Q: What is the target, and where does the binder sit on it?

A: It is a DUF1849 family protein from Frigidibacter. The site consists mostly of loops and strands, mixing acidic and hydrophobic side chains. All structures and binding effects described here come from prediction, not laboratory measurement.

Q: The target sequence is: MARKWTASRTTLTAAVAGLMLCGPAAAATFTPPQGCTPSMTVQMRGCLVAHYFTCEGDAPGDQWDTLYDADGPFFSAKVDSEFQWIESWEFSPPQRTVLEEPSRDAASFSGLLETGEDTYDFSTLSEDGYRRSYVGVDRLTGESAVIDGIELEVTEFEIEEKTDTGEVVARRWGNQYVHRDWRLFFSGRETFENPEGRLPTDNTPVDFIFPGEPGYLSTVPLFGCDELMSQTAPALEMDHG

The starting design, a 68-residue minibinder, is: PMTLRERADEIAEEHPDVAEYIEPARESDDPDEILEALRRGAASYPGELPAEIRDLIRRALEVVEALE

Computed backbone of the complex, before any changes:
Amino acid sequence: MARKWTASRTTLTAAVAGLMLCGPAAAATFTPPQGCTPSMTVQMRGCLVAHYFTCEGDAPGDQWDTLYDADGPFFSAKVDSEFQWIESWEFSPPQRTVLEEPSRDAASFSGLLETGEDTYDFSTLSEDGYRRSYVGVDRLTGESAVIDGIELEVTEFEIEEKTDTGEVVARRWGNQYVHRDWRLFFSGRETFENPEGRLPTDNTPVDFIFPGEPGYLSTVPLFGCDELMSQTAPALEMDHG
Amino acid sequence: PMTLRERADEIAEEHPDVAEYIEPARESDDPDEILEALRRGAASYPGELPAEIRDLIRRALEVVEALE
Repeated sequence: MARKWTASRTTLTAAVAGLMLCGPAAAATFTPPQGCTPSMTVQMRGCLVAHYFTCEGDAPGDQWDTLYDADGPFFSAKVDSEFQWIESWEFSPPQRTVLEEPSRDAASFSGLLETGEDTYDFSTLSEDGYRRSYVGVDRLTGESAVIDGIELEVTEFEIEEKTDTGEVVARRWGNQYVHRDWRLFFSGRETFENPEGRLPTDNTPVDFIFPGEPGYLSTVPLFGCDELMSQTAPALEMDHG
Repeated sequence: PMTLRERADEIAEEHPDVAEYIEPARESDDPDEILEALRRGAASYPGELPAEIRDLIRRALEVVEALE
């Protein structure tokens, strides 16, 4: 029986000039950048899917993720072993942001694990010269959760985003989850606030998907996709507490 | 080898409380229609989704993607 399906896609890196002339179809499967190896796909509430990968040439402990919504990839970020925001990308239009070193108070995953609390105060700089400062705290609550068979520790957090002049332009607070051995934060029930209002979100993980499992590397978000045209704020939906 | 619909039938018998939410998926042989029906049923379900439903949704997606 013949069915009309989207044609299989190869990566577009081999024919940049041809891409401009031929207009590619959306890829159904995530392909990491050359020299990178994927290891996990996470389906989240809020109609999001994330792909985790590591790349040759990065420092030991560095980890990337790329976030997809229903419209495609919209955010990619690299964190180090302390969950510092080393580098991030928005895609439409492309925009790179990097951690400015030194941080006034560097994020410390190790400190969170050792003492149950981590304060931080650091700045990022975008390609267009836009600087932002982030001041916040993560705390282990002492509670555990098991999601899709994965044992996680529950955190609470709050973070403020400030301009160069110290004006608070956004706040986020709520609960997240950490995996002690993976040294990663995962979203939870959170509230974003800026001068225009408040937006509660729930991007809690639903499925942790590994190589060989159904849905590994799929770019299609599966959960929480009903009818809501939620505002997406990729820079403010970070898995950082 | 169990089809997506046959597996949905099994799950409806095992979890009577979800049966009404996945009924549209049990009425189709088209993987795209099954996937869409399962996603809509999952979105409407008031409780925590059984792992079997989440696995079926991911299997349906895998079938759809293999046909692309």

How do they meet?

A: Mainly through binder helix 4. Its Arg54 and Arg58 reach the acidic area around target Asp207, Ile57 and Leu61 rest against target Leu222, and Arg58, Arg59 and Glu62 gather around target Pro214. Binder Arg39, in helix 3, and Leu49, in a loop, also make contact.

Q: Does p.Leu35Phe damage the interface?

A: No, it is predicted to benefit binding. Binder Leu35, in helix 3, has no lasting contact with the target, whereas Phe35 reaches target Leu222. The larger ring probably covers that hydrophobic side chain better, although binder Leu61 loses its own contact with it. This variant becomes the incumbent, the design that the next mutation is made on and judged against.

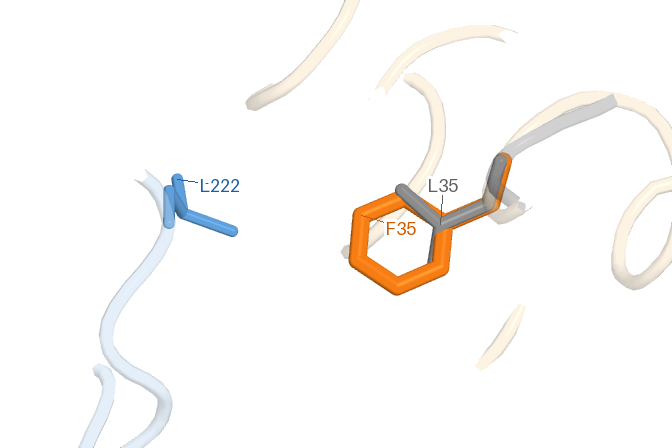
The p.Leu35Phe site beside target Leu222, with the old binder laid onto the new pose, the old side chain gray, the new one orange and the target blue. Only one of the repeated predictions is pictured each time, with dashes for its possible hydrogen bonds; the description keeps to bonds found in a majority of the models.

Q: Is binding increased, decreased or unchanged by p.Asp55Glu?

A: Increased, in the prediction, so Glu55 is kept. Both side chains only graze target Pro214 from helix 4, so the contacts do not explain the gain. Glutamate generally suits a helix better than aspartate, which may help.

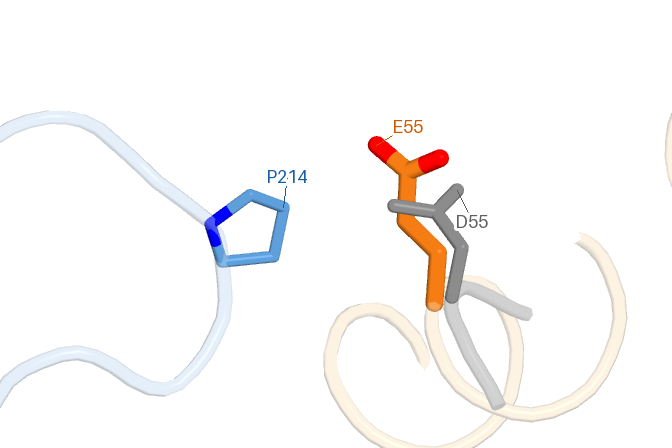
The p.Asp55Glu mutation beside target Pro214.

Q: Should p.Leu61Lys be considered a downgrade from the incumbent?

A: Yes, a large predicted downgrade. Binder Leu61, in helix 4, lies against target Val220, and with lysine there is no reliable placement of the binder. A charged group is probably costly against this nonpolar surface. Leu61 stays.

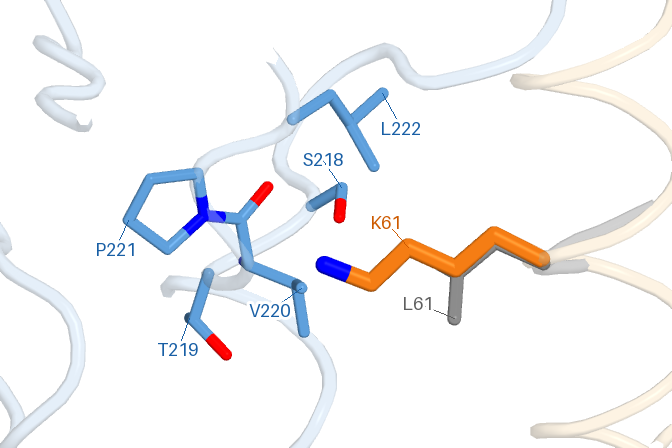
The p.Leu61Lys variant laid onto the earlier pose, near target Val220 and Leu222.

Q: Does p.Arg54Tyr harm the interface?

A: Yes, predicted binding suffers greatly. Binder Arg54 forms salt bridges with target Asp148 and Asp207 and leans on target Phe223. With tyrosine the binder sits differently, and the ring meets target Pro214, Gly215 and Leu222. Losing the charge pairing likely removes an anchor, and the incumbent stands.

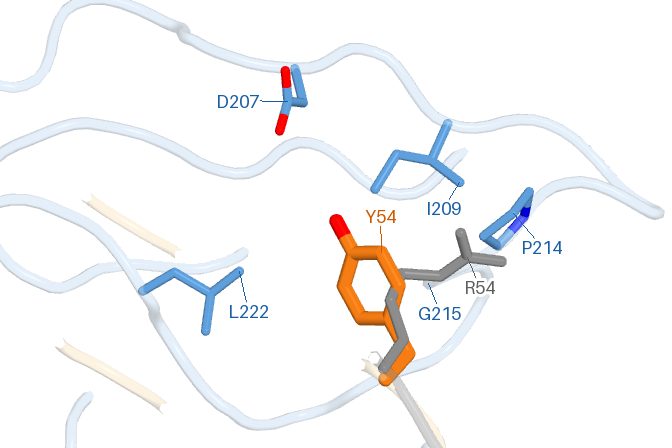
The p.Arg54Tyr site with target Pro214, Gly215 and Leu222, the old binder laid onto the new pose.

Q: How would you classify p.Arg39Glu together with p.Leu61Tyr?

A: Predicted binding is sharply decreased, and neither is kept. In the incumbent, Arg39 brushes target Pro221, Leu222 and Cys225, while Leu61 contacts target Val220. The variant has no dependable pose. The charge reversal, the bulkier ring or both could be responsible.

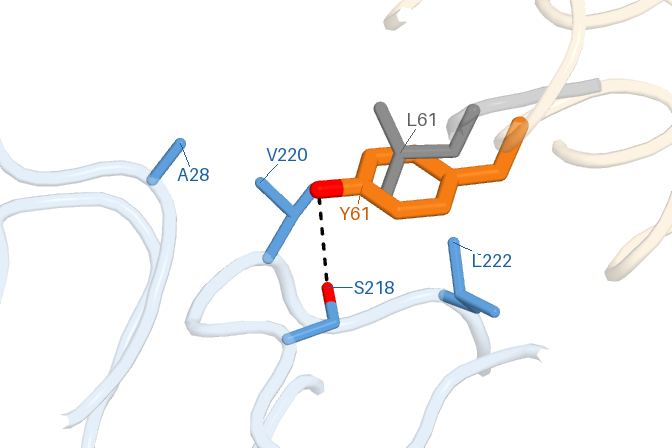
The p.Leu61Tyr mutation among target Ala28, Ser218, Val220 and Leu222.

Q: Is p.Ile53Leu with p.Arg59Ile a downgrade?

A: No, a predicted upgrade, and both join the incumbent. Binder position 53, in helix 4, makes no consistent target contact before or after. Binder Arg59 only skims target Pro214, while Ile59 settles against it. A nonpolar side chain plausibly suits the proline ring, but this trial cannot divide the credit.

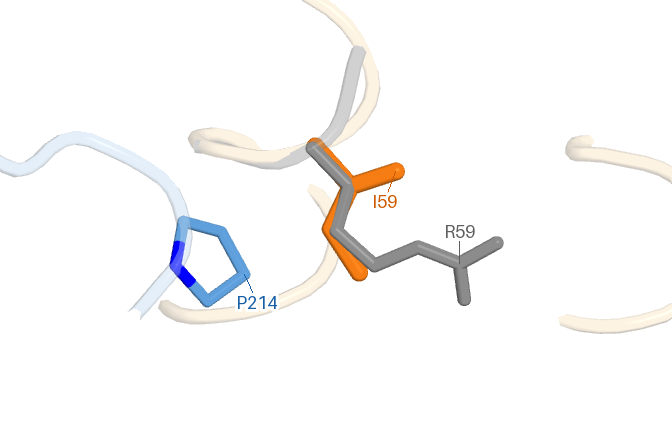
The p.Arg59Ile mutation next to target Pro214.

Q: Can you tell me whether p.Glu55Val damages the interface?

A: Yes, binding is expected to suffer badly, so Glu55 remains. Its light touch on target Pro214 disappears with valine, and the binder shifts. So faint a contact hardly explains the drop. Valine removes a charge and branches at its beta carbon, which may unsettle helix 4.

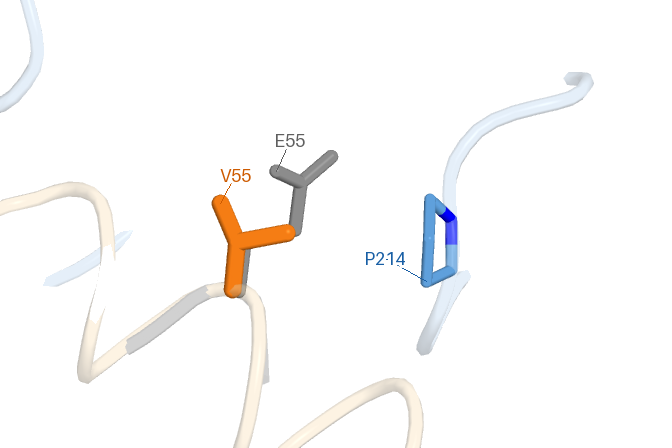
The p.Glu55Val mutation with target Pro214.

Q: Do p.Arg54Tyr and p.Leu61Lys together raise binding, lower it or leave it unchanged?

A: They lower predicted binding steeply and are dropped. The incumbent ties Arg54 to target Asp148 and Asp207 and sets Leu61 against target Val220, but this variant cannot be placed with confidence. That fits the result of each mutation alone.

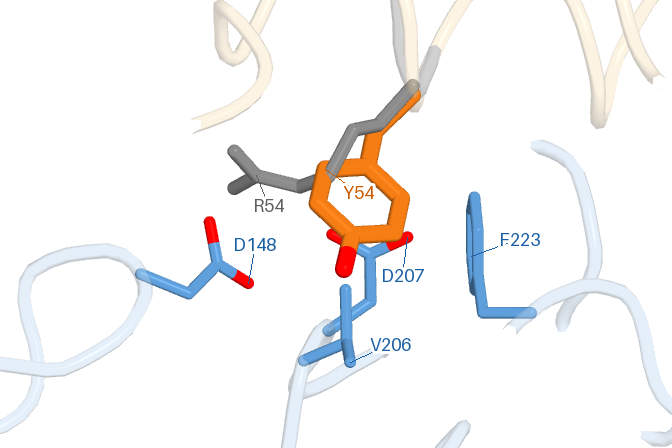
The p.Arg54Tyr site of this variant, laid onto the earlier pose near target Asp148, Asp207 and Phe223.

Q: Is p.Arg54Leu with p.Leu61Trp a step down from the incumbent?

A: Yes, a long step down in the prediction, with no trustworthy pose. Leucine cannot form the salt bridges of binder Arg54, and tryptophan may be too large for the place beside target Val220. Their effects are not separated, and neither carries forward.

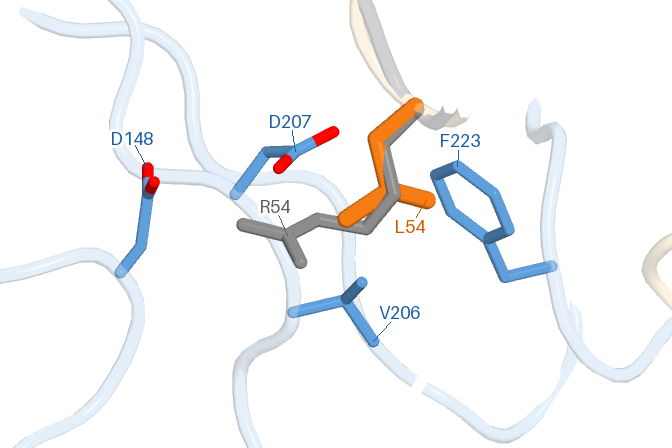
The p.Arg54Leu site, laid onto the earlier pose beside target Asp148, Asp207 and Phe223.

Q: Does p.Arg39Leu weaken the interface?

A: No, predicted binding holds about level. Binder Arg39 has only a glancing contact with target Leu222, while Leu39 nestles against it. The added packing brings no clear gain, which suggests that the position needs neither that contact nor a positive charge. The incumbent keeps Arg39.

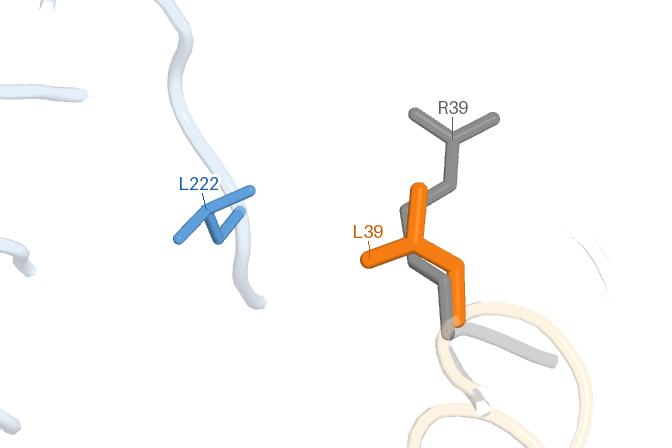
The p.Arg39Leu mutation beside target Leu222.

Q: How do you classify the effect of p.Arg54Val plus p.Ile57Leu?

A: As a large decrease in modelled binding, leaving the incumbent in place. No convincing pose emerges. Valine cannot pair with the target aspartates as Arg54 does, and leucine reshapes the helix 4 side chain that meets target Leu222. The lost arginine could be enough, so the effect of Leu57 itself is unknown.

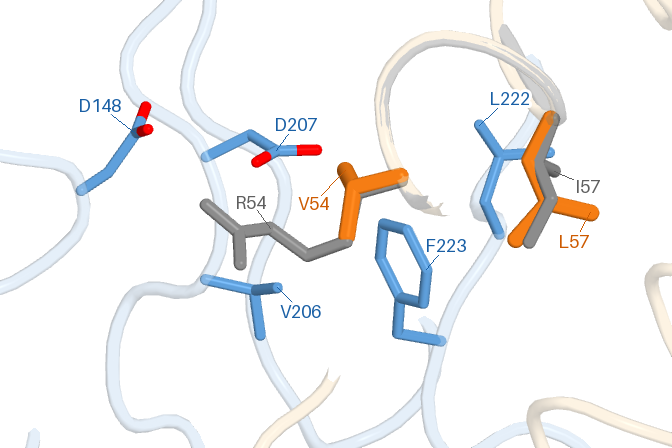
The p.Arg54Val and p.Ile57Leu variant laid onto the earlier pose, with target Asp148, Asp207, Leu222 and Phe223.

Q: Should p.Ile59Gln count as a downgrade?

A: Yes, a severe one by prediction, so Ile59 stays. Both side chains lie against target Pro214, so the contacts alone do not account for it. Isoleucine may match the nonpolar ring better than an amide does, although earlier incumbents manage with arginine here.

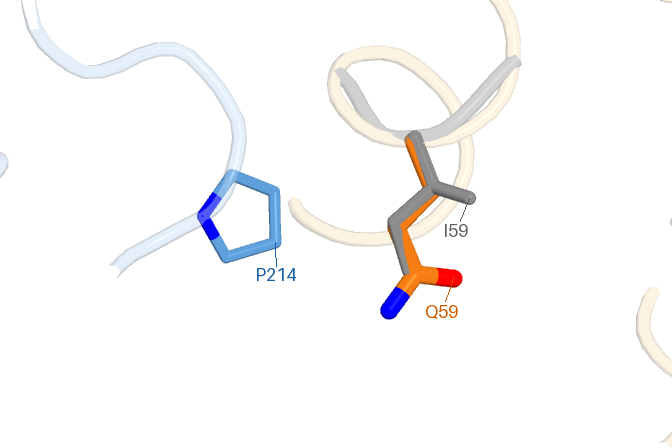
The p.Ile59Gln mutation next to target Pro214.

Q: Does p.Glu55Thr hurt binding?

A: Yes, predicted binding suffers, though less than with valine, and Glu55 is retained. Threonine grazes target Pro214 just as glutamate does, so the cause probably lies elsewhere. Like valine, it is uncharged and beta-branched, and either feature could matter.

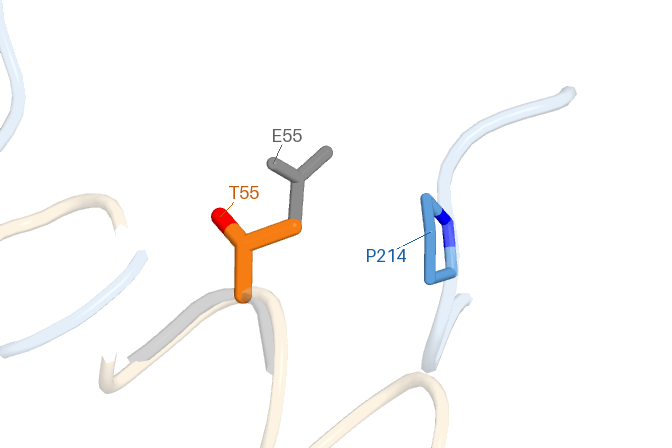
The p.Glu55Thr mutation beside target Pro214.

Q: Is binding increased, decreased or unchanged with p.Arg54Pro?

A: Greatly decreased, as computed, and the mutation is set aside. Binder Pro54 touches target Val206 and Phe223 but makes no salt bridges. Binder Leu49 loses its contact with target Phe223, while binder Arg58 gains packing against target Asp207, apparently too little to compensate. Proline may also distort the helix.

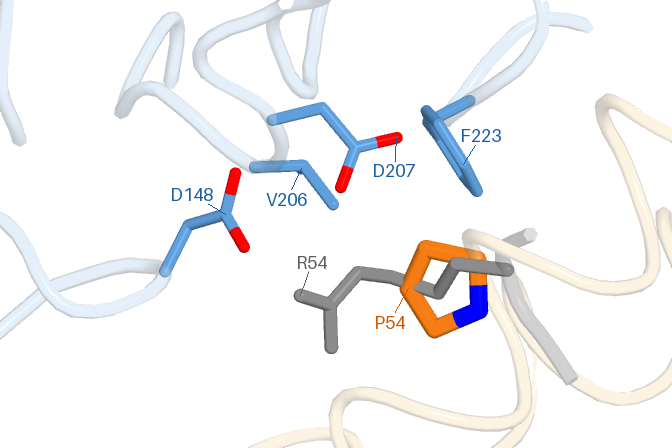
The p.Arg54Pro mutation among target Asp148, Val206, Asp207 and Phe223.

Q: Is p.Arg54Tyr alone a downgrade from the present incumbent?

A: Yes, again a large predicted downgrade, and this time without a credible pose. The incumbent's Leu53 and Ile59 do not seem to make up for the lost pairing with target Asp148 and Asp207. Arg54 stays.

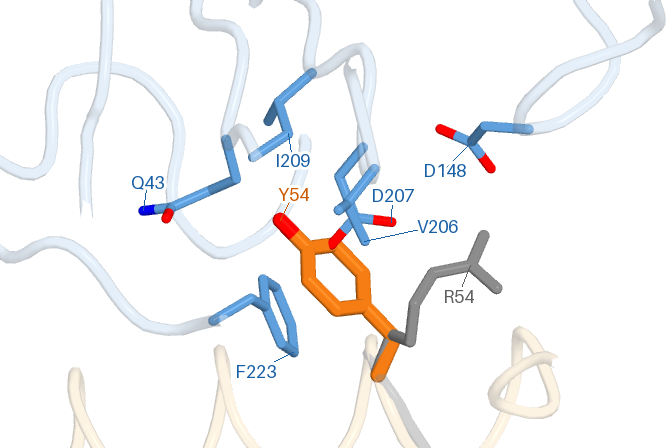
The p.Arg54Tyr variant laid onto the earlier pose, with target Asp148, Asp207, Ile209 and Phe223.

Q: Does p.Arg39Glu by itself damage the interface?

A: Yes, binding is predicted to suffer heavily, so it is not adopted. Binder Arg39 merely brushes target Leu222, yet glutamate leaves the binder's placement uncertain. Since leucine is tolerated, the likely problem is the added negative charge, perhaps repelled by nearby target Asp226.

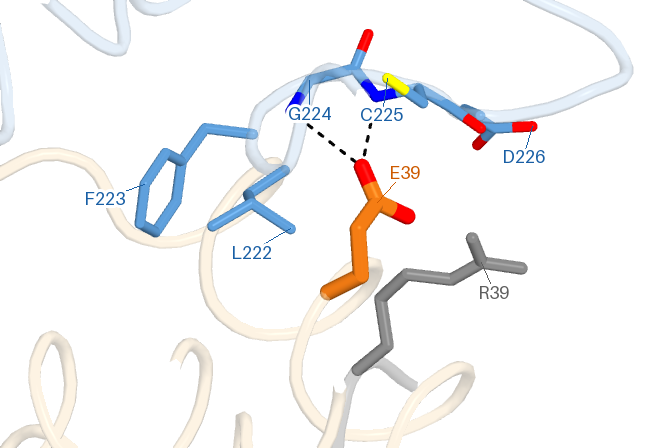
The p.Arg39Glu mutation beside the target stretch from Leu222 to Asp226.

Q: Which way does binding move with p.Arg54Pro and p.Glu62Trp?

A: Far down in the prediction, with no settled pose, and both are discarded. In the incumbent's helix 4, Arg54 pairs with the target aspartates, while Glu62 rests on target Pro214 and hydrogen-bonds to the backbone of target Gly215. Pro54 is already very costly alone, so this trial says little about Trp62.

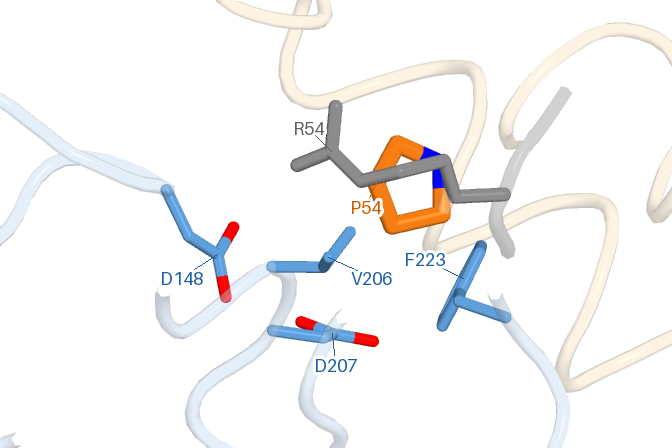
The p.Arg54Pro site of this variant, with target Asp148, Val206, Asp207 and Phe223.

Q: Would you call p.Arg54Phe with p.Arg58Lys a downgrade?

A: Yes, a major predicted downgrade, and the incumbent is unchanged. Binder Arg58 forms a salt bridge with target Asp207, lies across target Ile209, Pro214 and Gly215, and hydrogen-bonds to the Pro214 backbone. The variant has no reliable pose. Lysine keeps the charge but lacks arginine's flat, hydrogen-bonding head, and Phe54 cannot form salt bridges. The share due to Lys58 is unresolved.

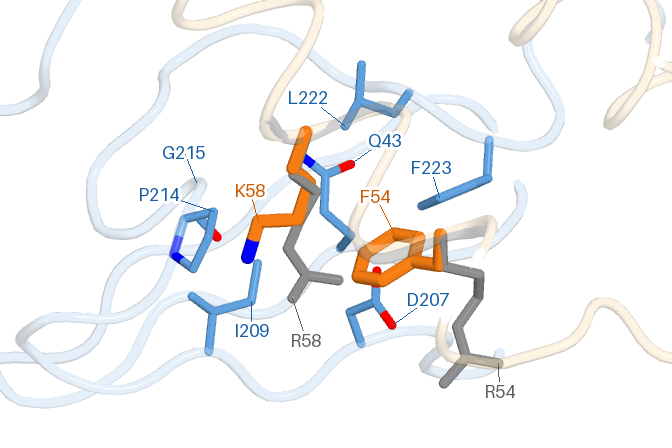
The p.Arg54Phe and p.Arg58Lys variant laid onto the earlier pose, with target Asp207, Ile209, Pro214 and Phe223.

Q: Which design is best overall?

A: The one carrying p.Leu35Phe, p.Ile53Leu, p.Asp55Glu and p.Arg59Ile. It is predicted to bind far better than the start, with a confidently modelled interface. Its sequence is: PMTLRERADEIAEEHPDVAEYIEPARESDDPDEIFEALRRGAASYPGELPAELRELIRIALEVVEALE

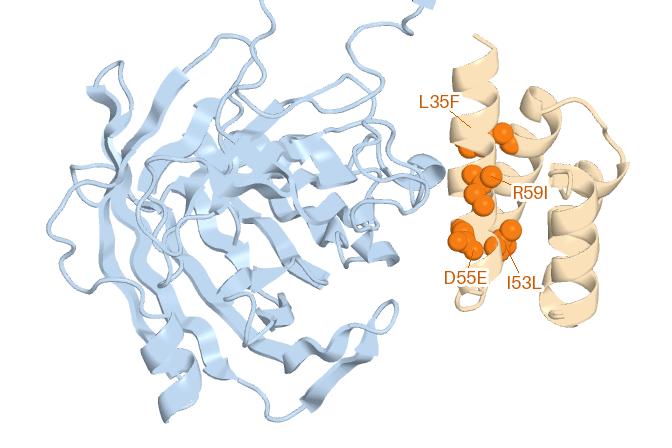
The whole final complex, with the target pale blue, the binder pale orange and the side chains that differ from the start as orange spheres.

Q: What does this target want from a binder?

A: The predictions favor positive charge facing the target's aspartates, with hydrophobic packing alongside. Binder Arg54, paired with target Asp148 and Asp207, has the strongest support, since every variant lacking it fares far worse. Binder Arg58 and Glu62 add polar contacts around target Asp207, Pro214 and Gly215, though neither is changed alone.

For packing, they favor binder Phe35 on target Leu222, Ile59 on target Pro214 and Leu61 on target Val220. Binder Ile57 and Leu49 complete the cover of target Leu222 and Phe223. Glutamate is preferred at binder position 55 despite its faint contact, and position 39 accepts arginine or leucine.

In the binder, the predictions argue against replacing Arg54, and against glutamate at 39, valine or threonine at 55, glutamine at 59 and lysine at 61.